Researcher: What surface of the target does this nanobody cover?

Modeller: It covers a patch of helices and loops on zebrafish barrier-to-autointegration factor, where a stretch near the N-terminus, a central helix and the C-terminal end lie together. All structures and binding outcomes here are predicted, not measured.

Researcher: The target sequence is: MSSTSQKHKDFVAEPMGEKSVMALAGIGEVLGKRLEEKGFDKAYVVLGQFLVLRKDEELFREWLKDTCGANTKQQGDCYSCLREWCDSFL

The starting nanobody is: QWQLVESGGGLVQAGGSLRLSCTASGFDVEIVGMGWYRQTAGNEREWVAFINLGGVTRYADSVKGRFTISRDNAKNTVYLQMNSLKPEDTAVYYCAANTLENIGGYHWGQGTPVTVSS

Modelled complex:
Amino acid sequence: MSSTSQKHKDFVAEPMGEKSVMALAGIGEVLGKRLEEKGFDKAYVVLGQFLVLRKDEELFREWLKDTCGANTKQQGDCYSCLREWCDSFL
Amino acid sequence: QWQLVESGGGLVQAGGSLRLSCTASGFDVEIVGMGWYRQTAGNEREWVAFINLGGVTRYADSVKGRFTISRDNAKNTVYLQMNSLKPEDTAVYYCAANTLENIGGYHWGQGTPVTVSS
């Protein structure tokens, strides 16, 4: 059973541009609104935070949990999404 | 200042080939991601191809297997080899350099027009 969602595949297939934070795998309407309330309304703003954390998986997962309440699966999905995107486009 | 100059566009018959060039000045192409976009009149620019810092290449589905992006760091130039051209590839082609200030909005060249006749 693949753990890679269609949302993940769609996000990593092209430059992220001005896409909403909710375009990130693992980030739905609930988490997305929480992130937006803290100024993380675009996927590229979350990418900025990911880069500040030097792409560290555990630090990024903890930040996401603390910032919007992401569970373990959501943390992993978002991390993998950003990491793969960076491998292609950064 | 950063500048990008595209060249190599022109008129070509369907099934033909063109090689576009994008020469950078003011920065080294190896320190940023570089891409190609294209635009037809009245439409938003469409992403075509990208090469990242590590040399990893990615392509839009509409051009996979026909177009190839490459980089020559010694000449500070990025290329787009376009094979098996179709009339649908007719557009103005733009080279773009990705900067953190312009995620989603790159530094752009002036564009080089490509017309593919049937």
């Amino acid at each position: 059973m693949s753990s890679t969602s269609q949302k993940h595949k769609d996000f990593v297939a092209e430059p992220m541009g001005e896409k909403s934070v909710m375009a990130l795998a693992g980030i739905g309407e609930v988490l997305g609104k929480r992130l937006e309330e803290k100024g993380f309304d675009k996927a590229y703003v979350v990418l900025g935070q990911f880069l500040v954390l030097r792409k560290d998986e555990e630090l990024f997962r903890e930040w996401l949990k603390d910032t919007c309440g992401a569970n373990t699966k959501q943390q992993g999905d978002c991390y993998s999404c950003l990491r793969e995107w960076c491998d292609s486009f950064l | 200042q950063w500048q990008l100059v595209e060249s190599g566009g022109g008129l070509v018959q369907a099934g033909g080939s063109l090689r576009l060039s994008c020469t950078a000045s003011g920065f080294d192409v190896e320190i940023v991601g570089m891409g190609w976009y294209r635009q037809t009149a009245g439409n938003e620019r469409e992403w075509v191809a990208f090469i990242n810092l590590g040399g990893v290449t990615r392509y839009a589905d509409s051009v996979k297997g026909r177009f190839t992006i490459s980089r020559d760091n010694a000449k500070n130039t990025v290329y787009l080899q376009m094979n098996s051209l179709k009339p649908e590839d007719t557009a103005v082609y733009y080279c773009a350099a990705n900067t953190l200030e312009n995620i989603g909005g790159y530094h752009w060249g002036q564009g080089t027009p490509v017309t593919v006749s049937s």

What does L53I/N98Q/L100I do, with one replacement in the binder's CDR2 loop and two in CDR3?

Modeller: It ranks about the same as the start, so it is not kept. The start has no reliable placement on the target, leaving no earlier contacts to compare. Here Q98 hydrogen-bonds to the backbone of target F89, I53 grazes target L90, and I100 makes no lasting contact.

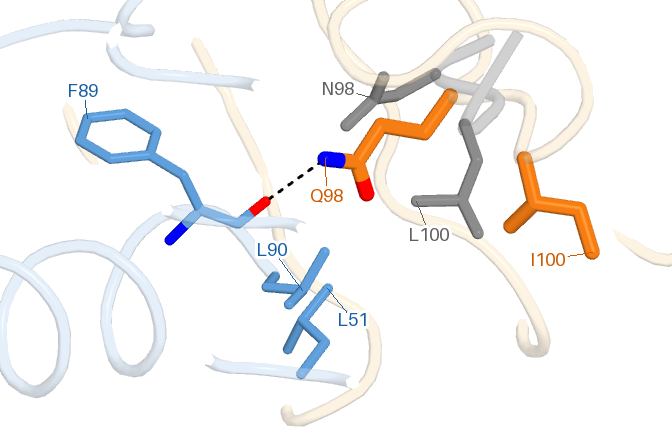
N98Q/L100I is shown near target L51, F89 and L90, with old side chains gray, new ones orange and target residues blue. Each close-up shows one of several predicted models, with close polar atoms joined by dashes; the text follows the consensus of the predictions, so the two can differ.

Researcher: What about G33A/N98R, in CDR1 and CDR3?

Modeller: It is predicted to bind worse than the start and is dropped. Both replacements add bulk and one adds charge, but neither design has a clear pose to explain the loss.

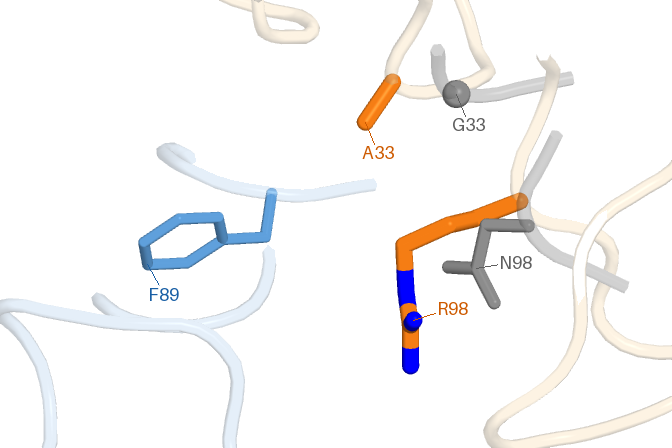
G33A/N98R is shown with target F89.

Researcher: And F50M/L53W, both in CDR2?

Modeller: The predicted effect is negative, so the start stays. One ring gives way to a flexible chain while a large ring appears nearby, but the placement remains too uncertain to name a cause.

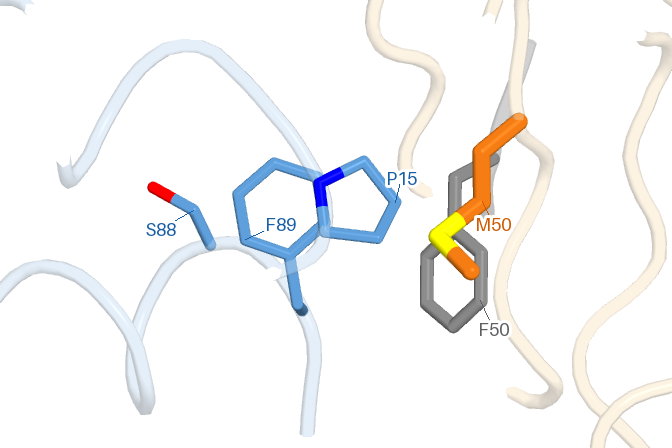
F50M is shown with target P15, S88 and F89.

Researcher: How does D28T/L100I/G104P fare?

Modeller: It ranks level with the start and is set aside. Removing a CDR1 charge, reshaping a CDR3 side chain and stiffening that loop with proline still leave the pose unresolved.

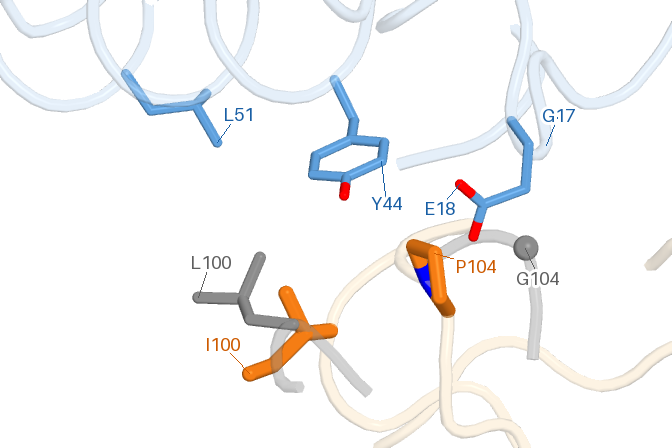
L100I/G104P is shown with target G17, E18, Y44 and L51.

Researcher: What happens with L53I/G105H, in CDR2 and CDR3?

Modeller: It ranks slightly better and becomes the best design so far. A pose emerges in which I53 brushes target L90, while H105 lies against target E18 and hydrogen-bonds to it. Histidine offers that acidic residue a side-chain donor that glycine lacks, which may help, though neither replacement is isolated.

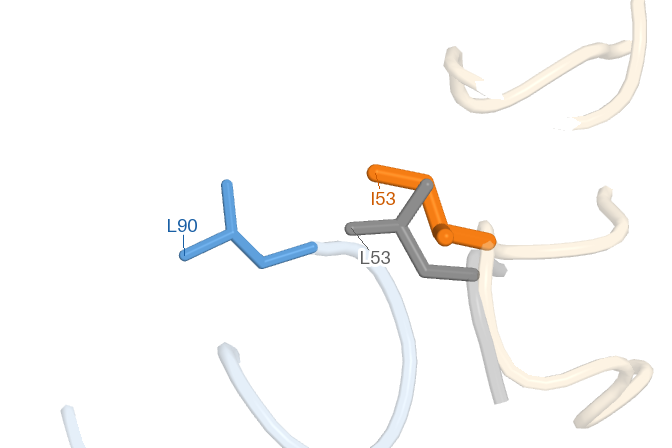
L53I is shown with target L90.

Researcher: On that background, what does L100I/E101L/G104P do in CDR3?

Modeller: It is predicted to be tolerated, without gain, and is not kept. The pose shifts, and where E101 had no stable partner, L101 rests against target M16, Y44, L47 and W85. I100 now grazes target L47 and L90, binder N102 meets target G17, and P104 loses glycine's faint touch on target G17 and E18. The extra hydrophobic contact looks suitable, yet does not lift the ranking.

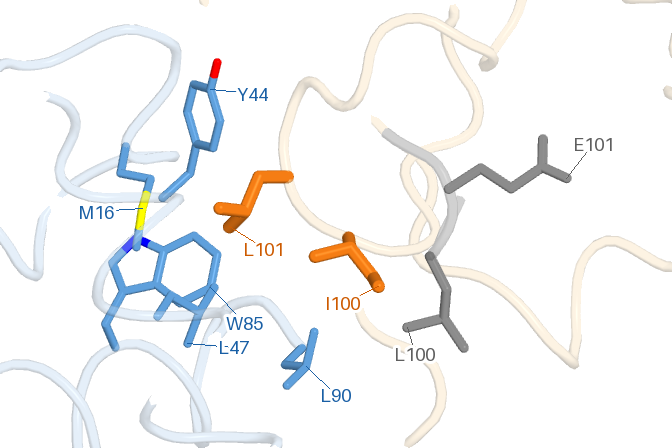
L100I/E101L is shown with target M16, Y44, L47, W85 and L90, with the old binder overlaid on the new pose.

Researcher: What about R58H/G104Y/H105K?

Modeller: It is predicted to bind far worse and is discarded. Beforehand, R58 in CDR2 hydrogen-bonds to target S88 and lies against target S88 and F89, while H105 holds target E18, with G104 close by. Afterwards no dependable pose remains. Lost hydrogen bonds or crowding by tyrosine could each be responsible.

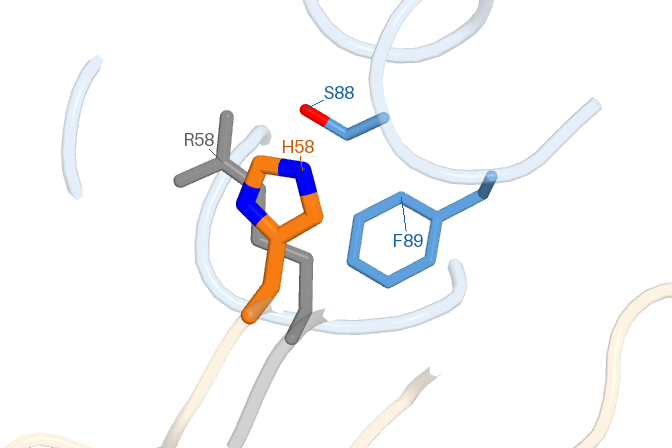
R58H is shown with target S88 and F89.

Researcher: And E30S/I31D, in CDR1?

Modeller: The predicted effect is slightly positive, and both replacements are carried forward. They move a negative charge along by one position and remove a hydrophobic side chain. Neither position steadily touches the target before or after, so contacts do not explain the gain.

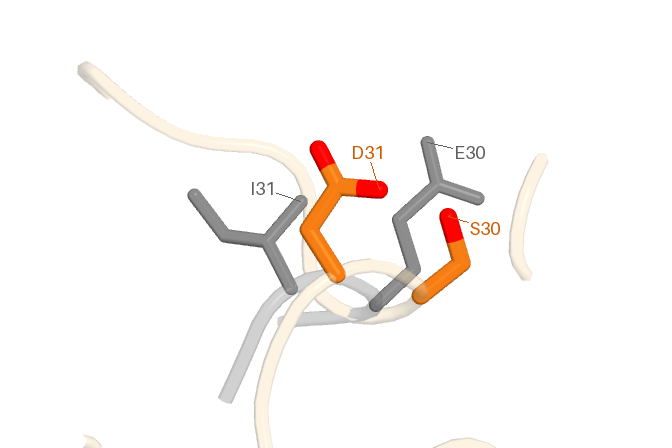
E30S/I31D is shown with no target residue near enough to draw.

Researcher: How does E101F/G104R, in CDR3, compare?

Modeller: It probably ranks worse and is not kept. In the best design so far, E101 rests on target W85 and G104 skims target E18, whereas neither new residue finds a stable partner. The pose shifts, taking binder I103 off target Y44. Binder T99 gains contact with target W85 and F89, including a hydrogen bond to the latter's backbone, apparently without compensating.

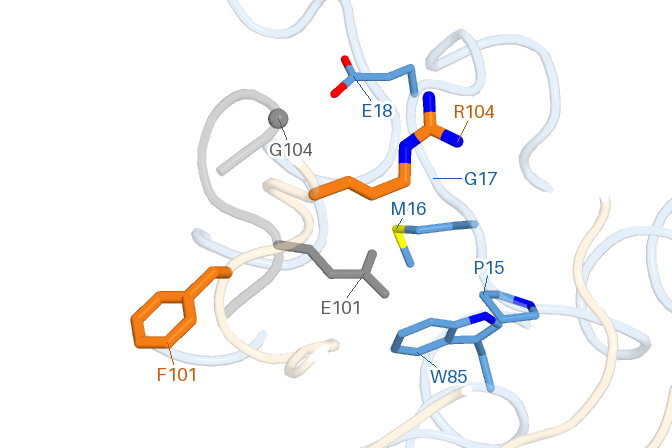
E101F/G104R is shown with target P15, M16, G17, E18 and W85.

Researcher: What does I53L/E101L do?

Modeller: Predicted binding is about unchanged, so I53 and E101 stay. Either isomer at CDR2 position 53 only grazes target L90. In a shifted pose, L101 loses glutamate's contact with target W85, while binder L100 settles against target L47, W85 and L90. Binder N52 loses its packing and backbone hydrogen bond with target S88, so gains and losses may cancel.

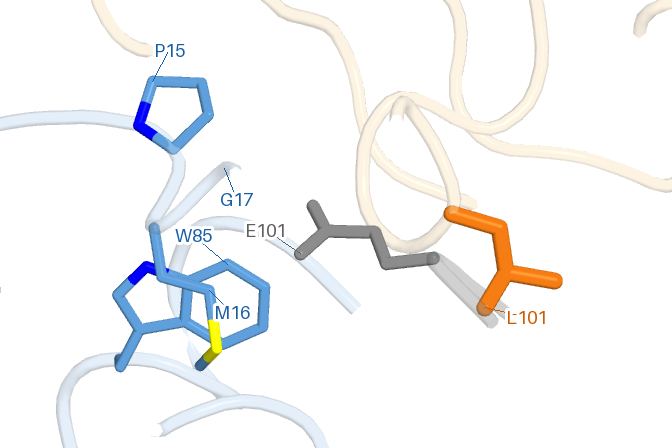
E101L is shown with target P15, M16, G17 and W85.

Researcher: And R58K/E101L?

Modeller: This pair is predicted to be tolerated, with no advantage, and is left behind. K58 keeps arginine's packing against target S88 and F89 but not its hydrogen bond, and L101 trades target W85 for target Y44 and L47. Binder L100 gains target L51 and L90, binder I103 gains target G17, and binder N52 stops packing against target S88. A long, positive side chain may be enough at position 58.

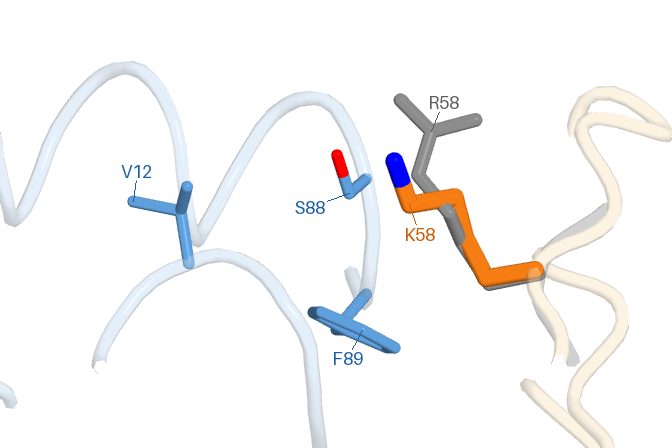
R58K is shown with target V12, S88 and F89.

Researcher: What about G54N/E101Y, in CDR2 and CDR3?

Modeller: It ranks about the same and is not adopted. Position 54 has no steady partner either way, and Y101 gives up the contact with target W85. Binder L100 and I103 both gain target L90 while I103 leaves target Y44, which looks like an even exchange.

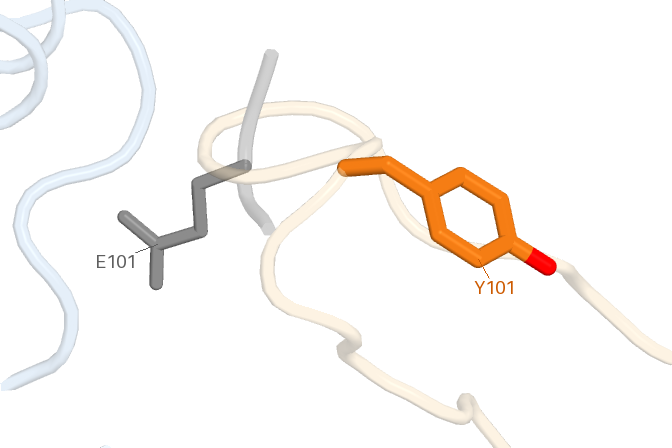
E101Y is shown with the old binder overlaid on the new pose and no target residue near enough to draw.

Researcher: How does N52W/N98V fare?

Modeller: It is expected to reduce affinity sharply and is dropped. N52 in CDR2 hydrogen-bonds to the backbone of target D87 and S88 and nestles against target S88 and F89, while N98 in CDR3 only brushes target F89. With the replacements, the pose becomes uncertain. A small amide suits exposed backbone at a helix end, and bulky tryptophan probably cannot reproduce that fit, though valine may contribute too.

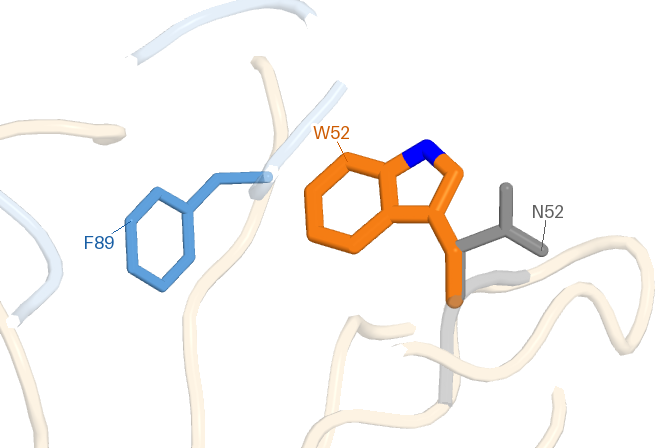
N52W is shown with target F89, with the old binder overlaid on the new pose.

Researcher: What happens with F50I/N52L/Y106T?

Modeller: It ranks far worse and is not kept. The binder has no reliable placement once F50, which lay against target F89, and the hydrogen-bonding N52 are replaced; Y106 in CDR3 had no lasting contact. Leucine is near asparagine's size but has no polar group, and isoleucine lacks an aromatic face, so either could matter.

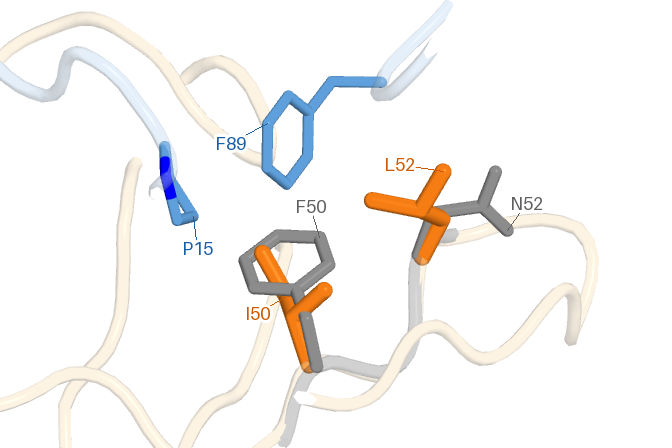
F50I/N52L is shown with target P15 and F89, with the old binder overlaid on the new pose.

Researcher: And F50W/N52V/R58N, all in CDR2?

Modeller: The combination is predicted to be very damaging and is discarded. The original residues together grip target D87, S88 and F89, and no clear pose survives their replacement. A larger ring, a lost amide and a shorter reach plausibly spoil that fit, in unknown proportions.

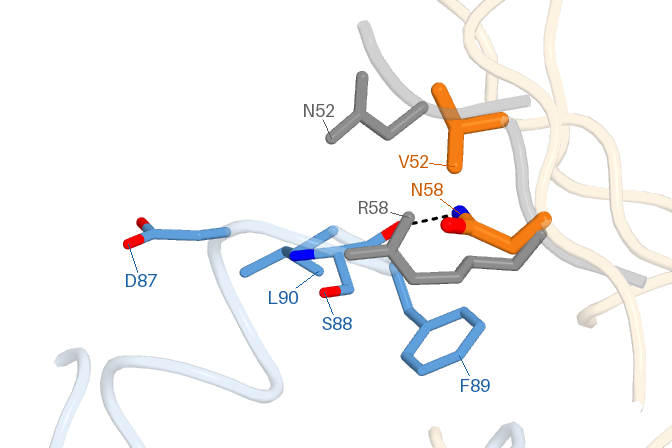
N52V/R58N is shown with target D87, S88, F89 and L90.

Researcher: What does F50I/I103M/G104F do?

Modeller: The predicted effect is strongly negative, so none is kept. F50 had rested on target F89, I103 on target Y44, and G104 lightly on target E18; now the placement is unresolved. All three new side chains are hydrophobic, which suggests that shape or loop flexibility matters as well.

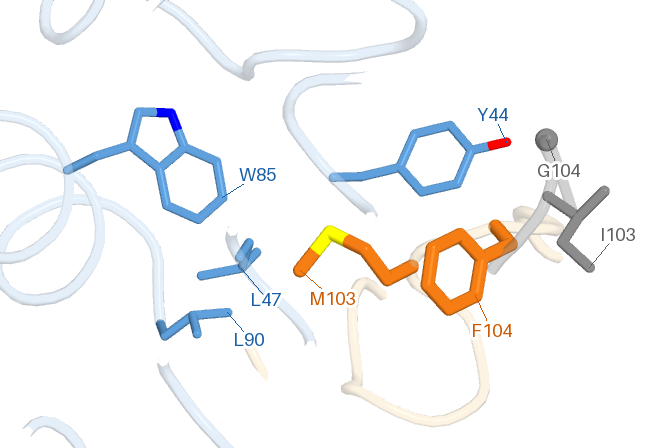
I103M/G104F is shown with target Y44, L47, W85 and L90, with the old binder overlaid on the new pose.

Researcher: What about E101Y/G104A/Y106P, all in CDR3?

Modeller: It is predicted to bind better and becomes the best design so far. Where glycine skimmed target E18, A104 sits against target Y44, which binder I103 leaves. Y101 loses the contact with target W85, and position 106 has no steady partner either way. Alanine's methyl group or proline's rigidity may help; E101Y brought no gain in its earlier pairing.

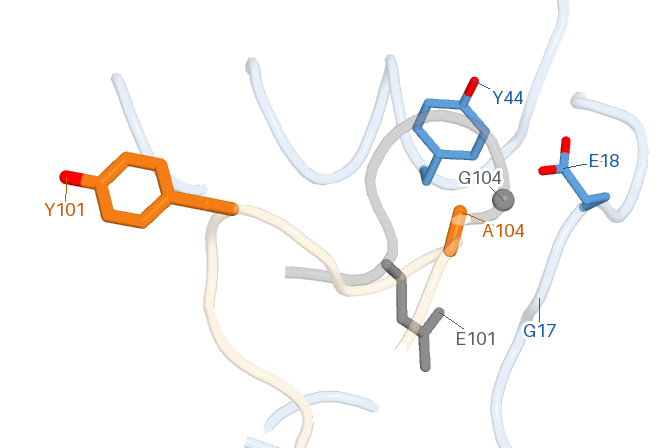
E101Y/G104A is shown with target G17, E18 and Y44, with the old binder overlaid on the new pose.

Researcher: How does T57I/N98Q/A104G compare with that?

Modeller: It ranks far better, and all three replacements are carried forward. N98 had no stable contact, but the longer Q98 reaches the backbone of target F89 with a hydrogen bond. The restored G104 only grazes target G17, E18 and Y44, while binder I103 regains target Y44 and adds target W85. Position 57 in CDR2 has no lasting contact before or after. Glycine may make room for I103, but credit cannot be divided, and the same Q98 bond appeared earlier without a gain.

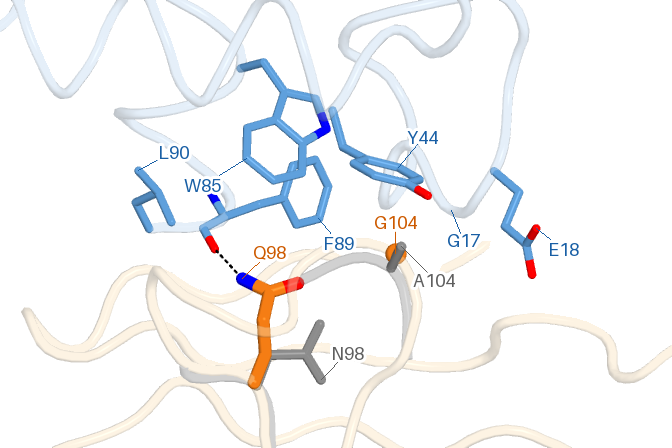
N98Q/A104G is shown with target G17, E18, Y44, W85, F89 and L90.

Researcher: And V56M/L100A/H105V?

Modeller: The predicted effect is neutral, and it is not adopted. M56 in CDR2 brushes target D87 and S88 as valine did. In CDR3, A100 merely grazes target L51 and L90, where leucine lay against the latter. V105 still touches target E18 but loses the hydrogen bond and the contact with target Y44, so those interactions seem dispensable in this combination.

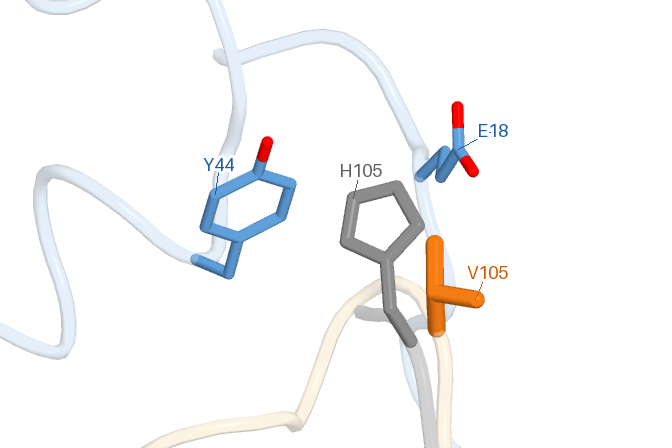
H105V is shown with target E18 and Y44.

Researcher: Which design is best overall?

Modeller: The one carrying E30S/I31D/L53I/T57I/N98Q/E101Y/G105H/Y106P. It ranks far better than the start and has a confidently predicted interface.

Its sequence is: QWQLVESGGGLVQAGGSLRLSCTASGFDVSDVGMGWYRQTAGNEREWVAFINIGGVIRYADSVKGRFTISRDNAKNTVYLQMNSLKPEDTAVYYCAAQTLYNIGHPHWGQGTPVTVSS

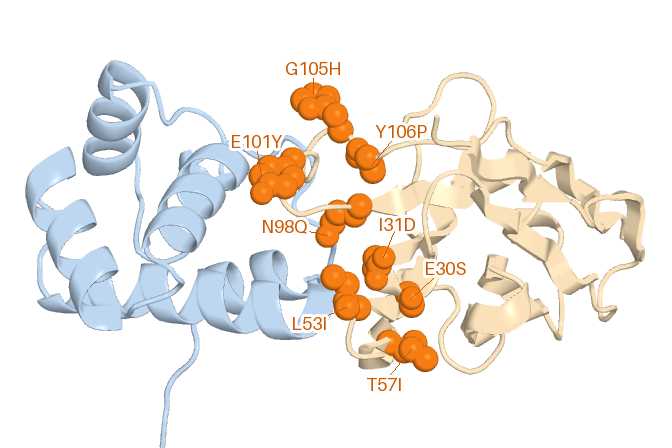
The whole final complex is shown with the target pale blue, the binder pale orange and side chains that differ from the start as orange spheres.

Researcher: What does this target want from a binder?

Modeller: The predictions favor aromatic packing and well-placed hydrogen bonds around the target's C-terminal end. Binder F50 and framework W47 lie against target F89, with W47 also covering target E14 and P15. A small amide at binder position 52 bonds to the backbone of target D87 and S88, and a longer amide at 98 reaches that of target F89. Position 58 suits arginine or lysine, lying along target S88 and F89.

In CDR3, they favor isoleucine at 103 against the hydrophobic patch of target M16, Y44, L47 and W85, with a small neighbor at 104. Binder L100 on target L90 and H105 on target E18 and Y44 extend the interface but appear more forgiving.

They argue against combinations that replace binder F50 or N52 or put a bulky residue at 104, although each of those changes comes only in company with others. Extra hydrophobic contact from position 101 is no assurance of better predicted binding.